Biochemist: What surface of the target does this nanobody cover?

Structural biologist: A mostly helical patch on an archaeal resolvase HTH domain-containing protein, where hydrophobic side chains lie among charged ones. Every structure and binding outcome here is computed, not measured.

Biochemist: The target sequence is: MSGEIIFEKRRRRKRKLMISENKVIFRKRLEHVFELPSDIAEWARKNVDILDWLVFDSPISAALRHPHSVRTLMYLLYARAQGIPIAQIAKRLDIAHEQLYRLERLLAKAGLKDTIYTLLRTKAAKEE

The starting nanobody is: EVQLVESGGGLVQAGGSLRLSCVASGITLDNNLNAWYRQPPGNERDWVATIIGDSTFYADSVKGRFTVSRDNAKNTLYLQMNSLEPEDTATYYCWDILDSIWGQGTLVTVSS

Modelled complex:
Amino acid sequence: MSGEIIFEKRRRRKRKLMISENKVIFRKRLEHVFELPSDIAEWARKNVDILDWLVFDSPISAALRHPHSVRTLMYLLYARAQGIPIAQIAKRLDIAHEQLYRLERLLAKAGLKDTIYTLLRTKAAKEE
Amino acid sequence: EVQLVESGGGLVQAGGSLRLSCVASGITLDNNLNAWYRQPPGNERDWVATIIGDSTFYADSVKGRFTVSRDNAKNTLYLQMNSLEPEDTATYYCWDILDSIWGQGTLVTVSS
Repeated sequence: MSGEIIFEKRRRRKRKLMISENKVIFRKRLEHVFELPSDIAEWARKNVDILDWLVFDSPISAALRHPHSVRTLMYLLYARAQGIPIAQIAKRLDIAHEQLYRLERLLAKAGLKDTIYTLLRTKAAKEE
Repeated sequence: EVQLVESGGGLVQAGGSLRLSCVASGITLDNNLNAWYRQPPGNERDWVATIIGDSTFYADSVKGRFTVSRDNAKNTLYLQMNSLEPEDTATYYCWDILDSIWGQGTLVTVSS
């Protein structure tokens, strides 16, 4: 099930994170569409509920108000879930290393870093 | 079949307390991300509280008044609601985020 189904009964909700094919649709104040590499998009679809909670409801949601920050979050979590070094994912996606590390520090400060990384691994194991 | 069943809702006076339960079957809640959401009449579902492992997180509007907990032996998620206010009136839903399932909800009505 997609994250969109989760929020169907909330016709008045003004924001949600939607991930289809290789696009992310961010509906906060201004709809913004990112195109993602297909492998990252597929991973994001499998984890859309975790991403949606982080972006809209979690203690770090205020830091994720801009669509670029949401894209950076997906890159960080993808890299950590796949065991890809930050330098490598940053180079592949043409993004500054420090943007990824800053967001990881925000996760750590909120007490979310290890918890979210463990959750992502647990979810992958249940899907096998 | 995977199922979440909420209970414990009812009518309570402002300042009162209720404890909601959410019993899971077909899945194990242990080390999962579980949450409570609520839907006030005529409004969208709002996040209330989340438990991930031993860590808990709360919406600002309920912090200090509500406590989320999980009993893994009973496969049950709890929401202890204290110092209830009329704004807490809503249908409360249990959510298991990794399996993407919702319960059917339990109604809480707080009278002034």

Numbering runs sequentially along each chain, with no antibody scheme. Each candidate is compared with its parent, the best design so far. What's the likely effect of D30E, F57Y and D99N?

Structural biologist: Likely no real change in binding, so the parent stays. Binder position 30, in CDR1, makes no steady contact either way. In CDR2, Y57 keeps the contacts with target P59 and L112 and adds W53, which binder I52 stops touching. In CDR3, N99 trades a salt bridge to target K126 for a hydrogen bond, suggesting the charge is dispensable.

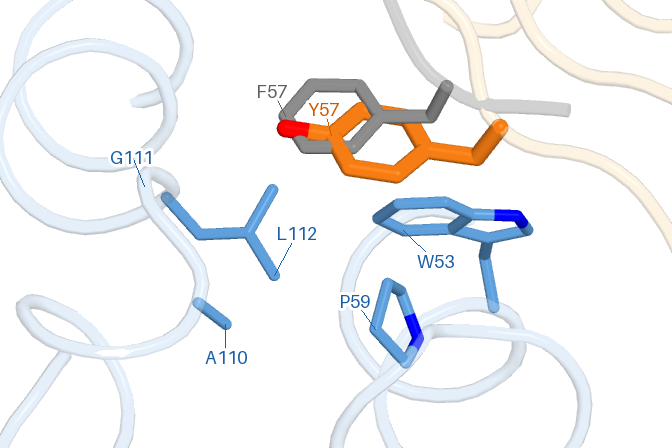
F57Y is shown near target W53, P59 and L112, with the old side chain gray, the new one orange and target residues blue. In every panel, a dashed line is a polar contact in that particular model; a bond that most other predictions lack is treated as absent in the text.

Biochemist: Are N32S, S55P and S100G likely to hurt the interaction?

Structural biologist: No, it probably stays the same, and none is kept. CDR1 position 32 still only grazes target L119, while P55 in CDR2 settles against target T115. In CDR3, G100 gives up serine's hydrogen bond to target D49 but makes a backbone one to R12, and binder Y37 meets target R13. These exchanges may simply cancel.

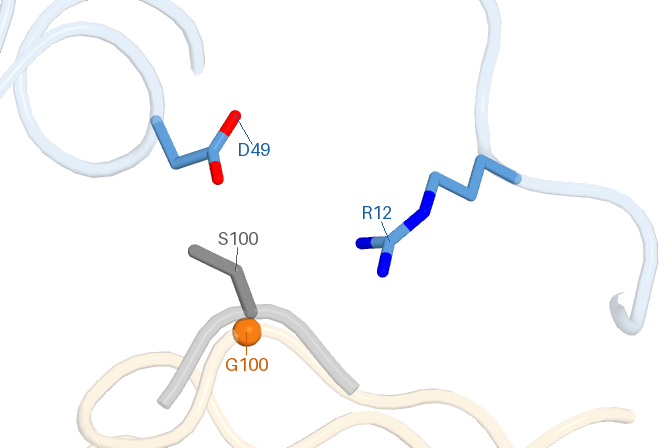
S100G is shown with target R12 and D49.

Biochemist: Is binding impaired by L33M, I52L and I97W?

Structural biologist: Not at all; it's predicted to be enhanced, and this candidate becomes the parent. In CDR1, M33 keeps target W53 and exchanges L119 for I50. In CDR2, L52 leaves target W53 and lies against T115, I116 and L119. In CDR3, W97 keeps isoleucine's contacts with target D49 and I50 and extends to L119, L120 and K123. The pose shifts, bringing binder L98 onto target T122 and breaking binder Y37's hydrogen bond to target D57. Fuller hydrophobic coverage plausibly explains the gain, though no swap can take sole credit.

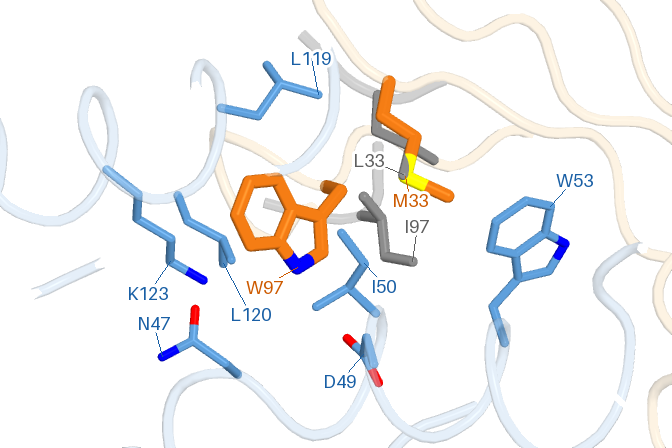
I97W and L33M are shown with target D49, I50, W53, L119, L120 and K123.

Biochemist: Does the nanobody bind better with W95H?

Structural biologist: Yes, better in the prediction, so H95 is carried forward. Either ring at this CDR3 position rests against target D49, and binder T50 loses its hydrogen bond to target W53. A smaller, more polar ring may suit the acidic neighbour, but the contacts alone don't explain the gain.

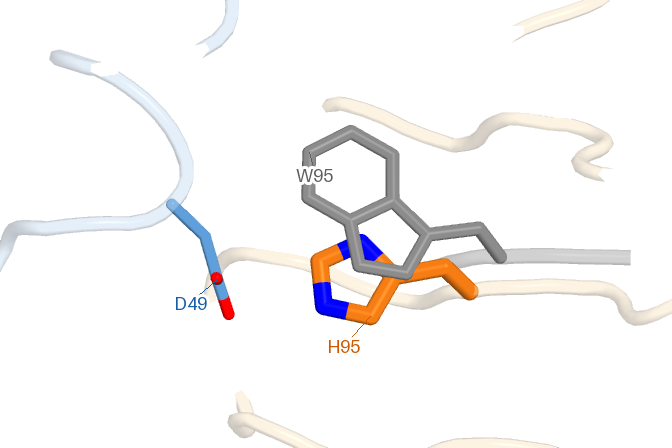
W95H is shown beside target D49.

Biochemist: Does S100W improve affinity?

Structural biologist: No, predicted affinity drops sharply, and S100 stays. The parent's serine only brushes target K123, whereas tryptophan presses against K46, N47, D49 and K123. Meanwhile binder H95 loses target D49, and binder W97 loses a contact it has with target N47 in the parent. The bulky ring appears to displace its neighbours.

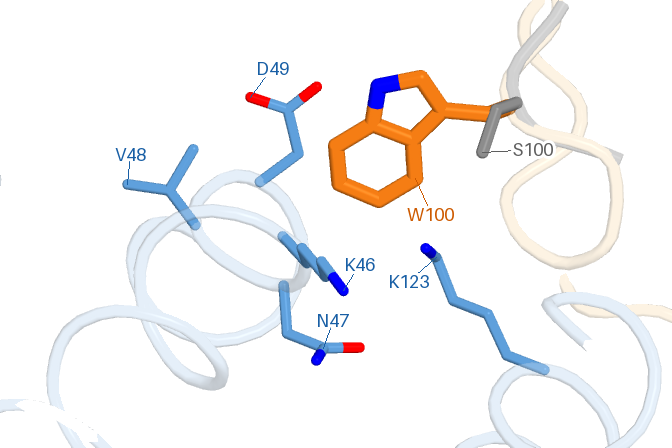
S100W is shown with target K46, N47, D49 and K123, with the old binder laid onto the new pose.

Biochemist: Does reverting with M33L reduce binding?

Structural biologist: Yes, it reduces predicted binding, so M33 stays. Leucine touches target L119 instead of I50 and W53. Binder W97 also loses target N47 and K123, although binder L98 gains a backbone hydrogen bond to K123. This single swap shows that methionine matters, perhaps because its longer, unbranched chain fits better against I50 and W53.

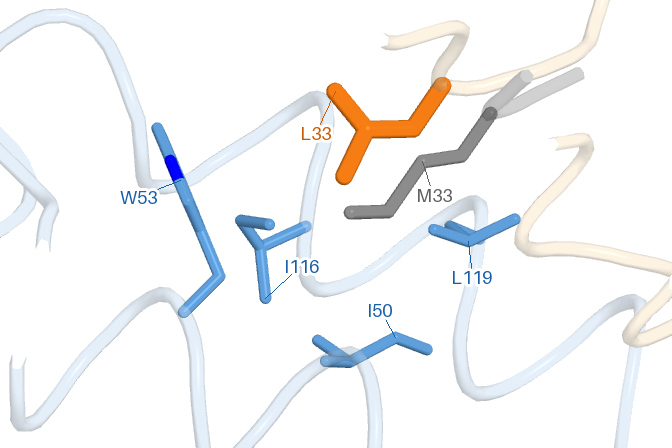
M33L is shown with target I50, W53, I116 and L119.

Biochemist: What's the likely effect of H95R, W97Q and D99E?

Structural biologist: Likely a large loss in binding, so the parent stands. R95 forms a salt bridge with target D49, and E99 keeps the one with K126. But Q97 merely skims target D49, where tryptophan spans from N47 across to K123, and binder M33 loses target I50. Charge pairing seems unable to replace that buried surface, though the swaps aren't separated.

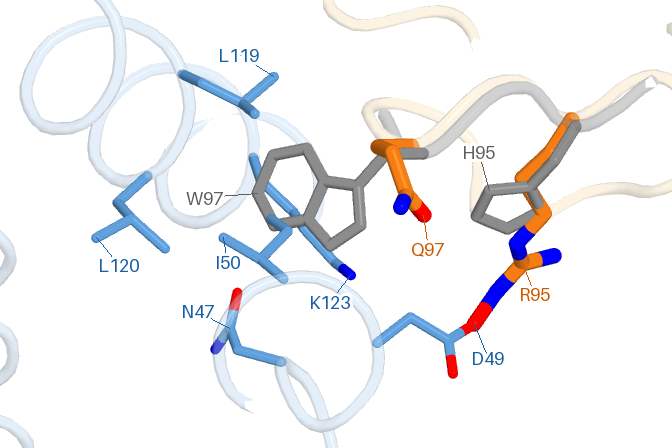
W97Q and H95R are shown with target N47, D49, I50, L119, L120 and K123.

Biochemist: Is L98Q likely to hurt the interaction?

Structural biologist: Yes, it likely does, and L98 is retained. This CDR3 leucine lies along target T122, K123 and K126, while glutamine hardly reaches the lysines. Binder W97 loses target N47, and new hydrogen bonds from binder T50 to target W53 and binder S100 to target D49 don't compensate. Lysine has a long hydrocarbon stem, which probably favors a nonpolar partner here.

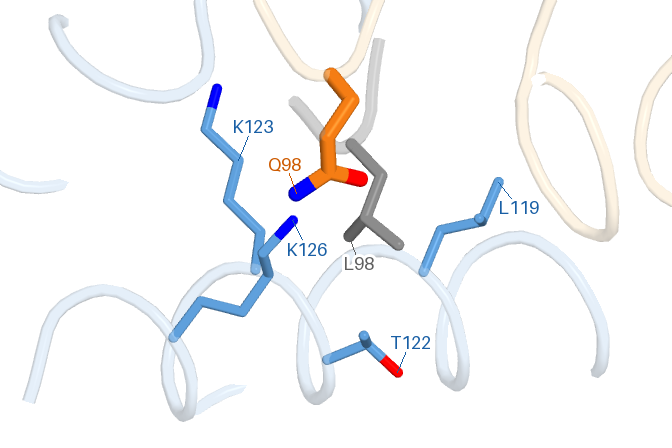
L98Q is shown with target L119, T122, K123 and K126.

Biochemist: Is binding impaired by N31K, N32S and L98F?

Structural biologist: No, it's predicted to be preserved, and the parent is unchanged. CDR1 positions 31 and 32 remain at the fringe of target L119. F98 covers target T122, K123 and K126 as leucine does, though the pose shifts and binder T50 regains its hydrogen bond to target W53. Phenylalanine looks like an adequate nonpolar substitute.

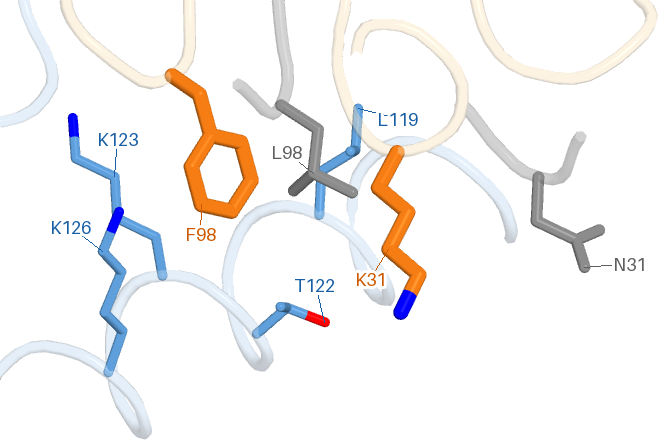
L98F and N31K are shown with target L119, T122, K123 and K126.

Biochemist: Does it bind better with N32F, L98R and S100T?

Structural biologist: No, it's predicted to bind far worse, so these are dropped. F32 gains contact with target L119 and T122, but R98 keeps only a glancing touch on K123, and T100 just skirts target R10, R15 and D49. The binder shifts, with M33, H95 and W97 losing target I50, D49 and N47 respectively. Arginine beside the target's lysines may be repelled, though any of these swaps could contribute.

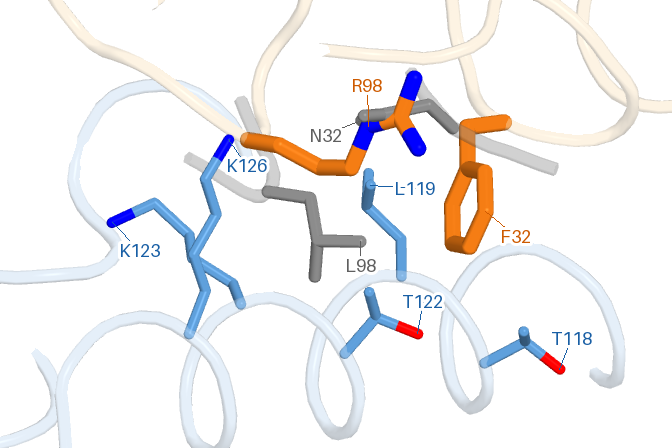
L98R and N32F are shown with target L119, T122, K123 and K126.

Biochemist: Do T50Y, L52F and D99W improve affinity?

Structural biologist: No, computed affinity falls steeply, and the parent stays. Y50 in CDR2 meets target W53 as threonine does, but F52 keeps only T115, losing I116 and L119. W99 leans on target K126 without the salt bridge. The pose moves and binder H95 leaves target D49, suggesting that these rings together are too bulky.

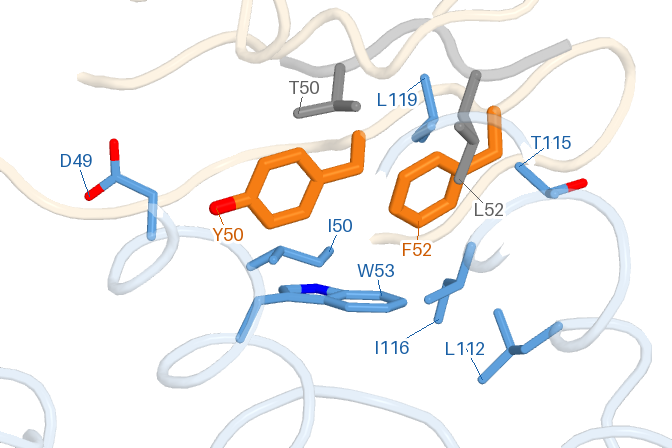
L52F and T50Y are shown with target W53, T115, I116 and L119.

Biochemist: Do W97D, L98W and S100D reduce binding?

Structural biologist: Yes, predicted binding is greatly reduced, and none is kept. This candidate can't be placed reliably on the target, so its contacts are unknown. Replacing the broad W97 ring with a small charged group probably removes important packing, and the added aspartates could repel target D49.

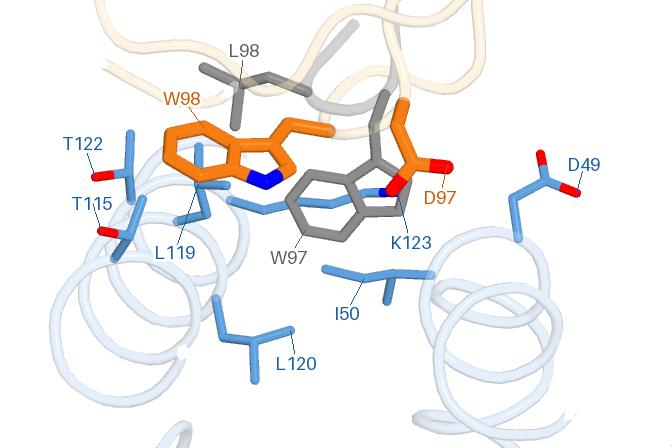
W97D and L98W are laid onto the parent's pose, near target D49, I50, L119, T122 and K123.

Biochemist: What should we expect from T50G, L98Y and S100D?

Structural biologist: Likely a large loss in binding, leaving the parent in place. Again there is no trustworthy pose. Glycine removes the side chain that meets target W53, and tyrosine adds bulk and a hydroxyl where leucine meets T122, K123 and K126. S100D appears in both unplaced candidates, which makes it suspect without isolating it.

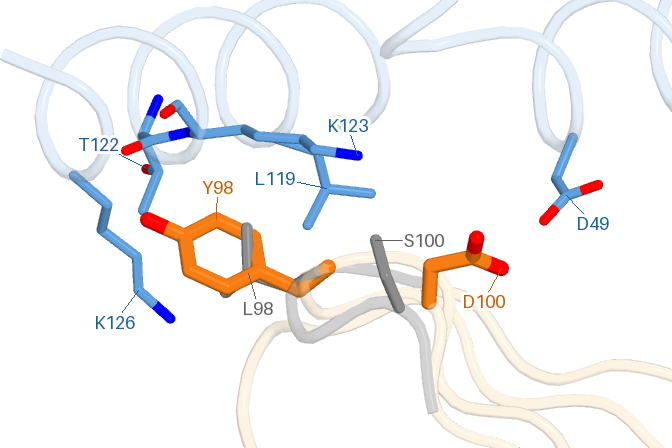
L98Y and S100D are laid onto the parent's pose, near target D49, T122, K123 and K126.

Biochemist: Are D30S, M33L and H95W likely to hurt the interaction?

Structural biologist: Yes, they likely hurt it badly, so the parent holds. Binder position 30 still has no steady contact. L33 keeps target I50 but loses W53, and W95 still touches D49. Binder W97 loses target N47 and D49 while gaining a backbone hydrogen bond to K123. The result agrees with the single swaps favoring M33 and H95.

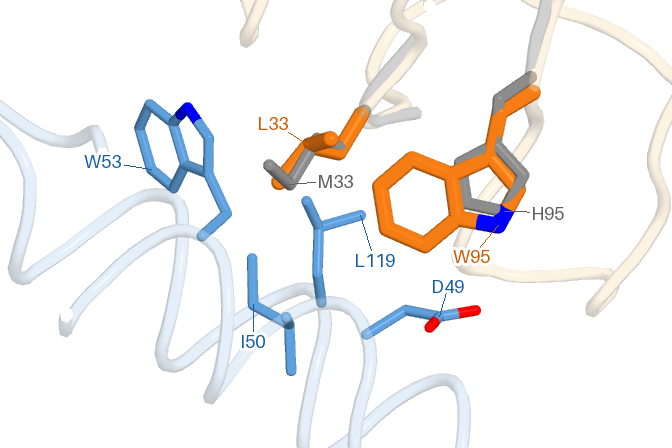
M33L and H95W are shown with target D49, I50, W53 and L119.

Biochemist: Is binding impaired by L52I, F57Y and L98I?

Structural biologist: Yes, impaired in the prediction, and they aren't carried forward. I52 keeps target T115 but trades I116 and L119 for W53, while Y57 keeps phenylalanine's partners. I98 keeps target T122 and K126 but trades K123 for L119. Isoleucine branches closer to the backbone than leucine, so shape may matter as well as hydrophobicity.

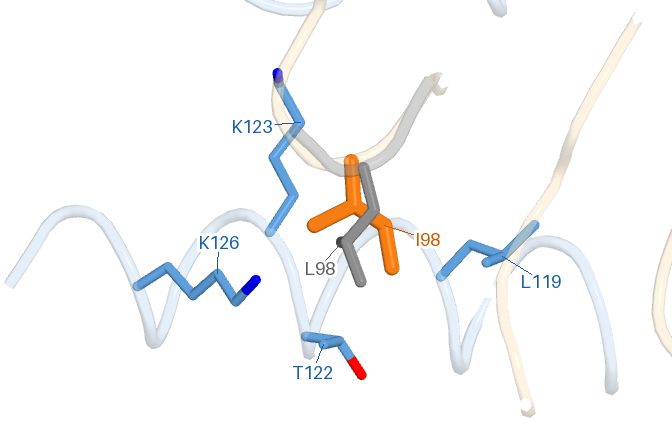
L98I is shown with target L119, T122, K123 and K126.

Biochemist: Does it bind better with F57L?

Structural biologist: No, modelled binding is about the same, so F57 stays. Leucine holds target W53 but lets go of P59 and L112, and binder T50 also loses W53. Those contacts apparently contribute little.

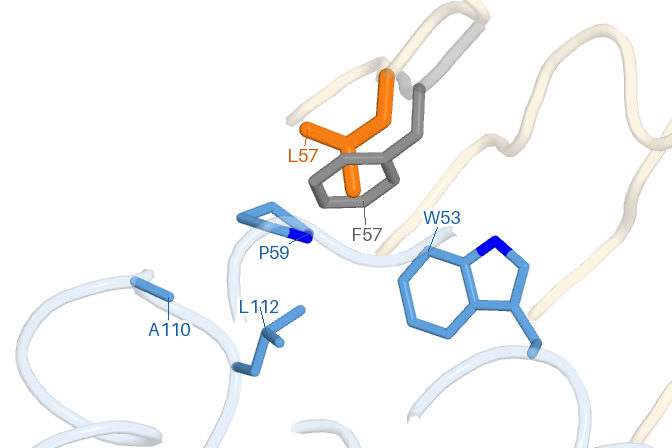
F57L is shown with target W53, P59, A110 and L112.

Biochemist: Do L52I, F57Y and D99N improve affinity?

Structural biologist: No, expected affinity is steady, and the parent remains. I52 trades target I116 for W53 but here keeps L119 as well as T115. Y57 keeps the same partners, N99 hydrogen-bonds to target K126 in place of the salt bridge, and binder W97 loses target N47. Since L52I and F57Y are tolerated here, L98I is the likelier cause of the earlier loss with that pair.

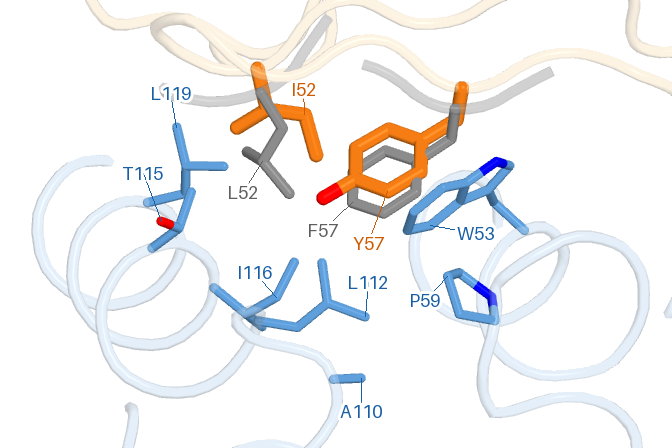
L52I and F57Y are shown with target W53, P59, L112, T115, I116 and L119.

Biochemist: Which design comes out best overall?

Structural biologist: The one carrying L33M, I52L, W95H and I97W. It is predicted to bind far better than the start, with moderate confidence in the modelled interface. Its sequence is: EVQLVESGGGLVQAGGSLRLSCVASGITLDNNMNAWYRQPPGNERDWVATILGDSTFYADSVKGRFTVSRDNAKNTLYLQMNSLEPEDTATYYCHDWLDSIWGQGTLVTVSS

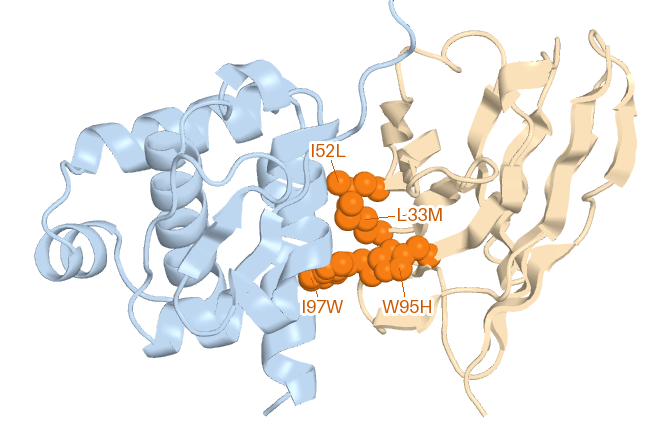
The whole final complex shows the target in pale blue and the binder in pale orange, with side chains that differ from the start as orange spheres.

Biochemist: So what does this target want from a binder?

Structural biologist: The predictions favor a close-fitting hydrophobic centre. That means a broad tryptophan at binder position 97, spanning target I50, L119, L120 and K123, and a flexible methionine at 33 against target I50 and W53. At binder 98 they favor leucine, or phenylalanine, along target T122 and the lysine stems, and at 95 histidine over tryptophan beside target D49.

Around that centre there is more freedom. Binder 52 accepts leucine or isoleucine near target T115 and L119, and 57 accepts phenylalanine, tyrosine or leucine against target W53, which binder W47 and T50 also cover. Binder 99 can offer target K126 either aspartate or asparagine.

The predictions disfavor bulk at binder 100 and polar glutamine at 98. From combined swaps, and so less certainly, they also disfavor smaller polar residues at 97, positive charge at 98, aspartate at 100, and large rings at 50, 52 and 99 together. Extra contacts tend not to pay when they disturb the central packing.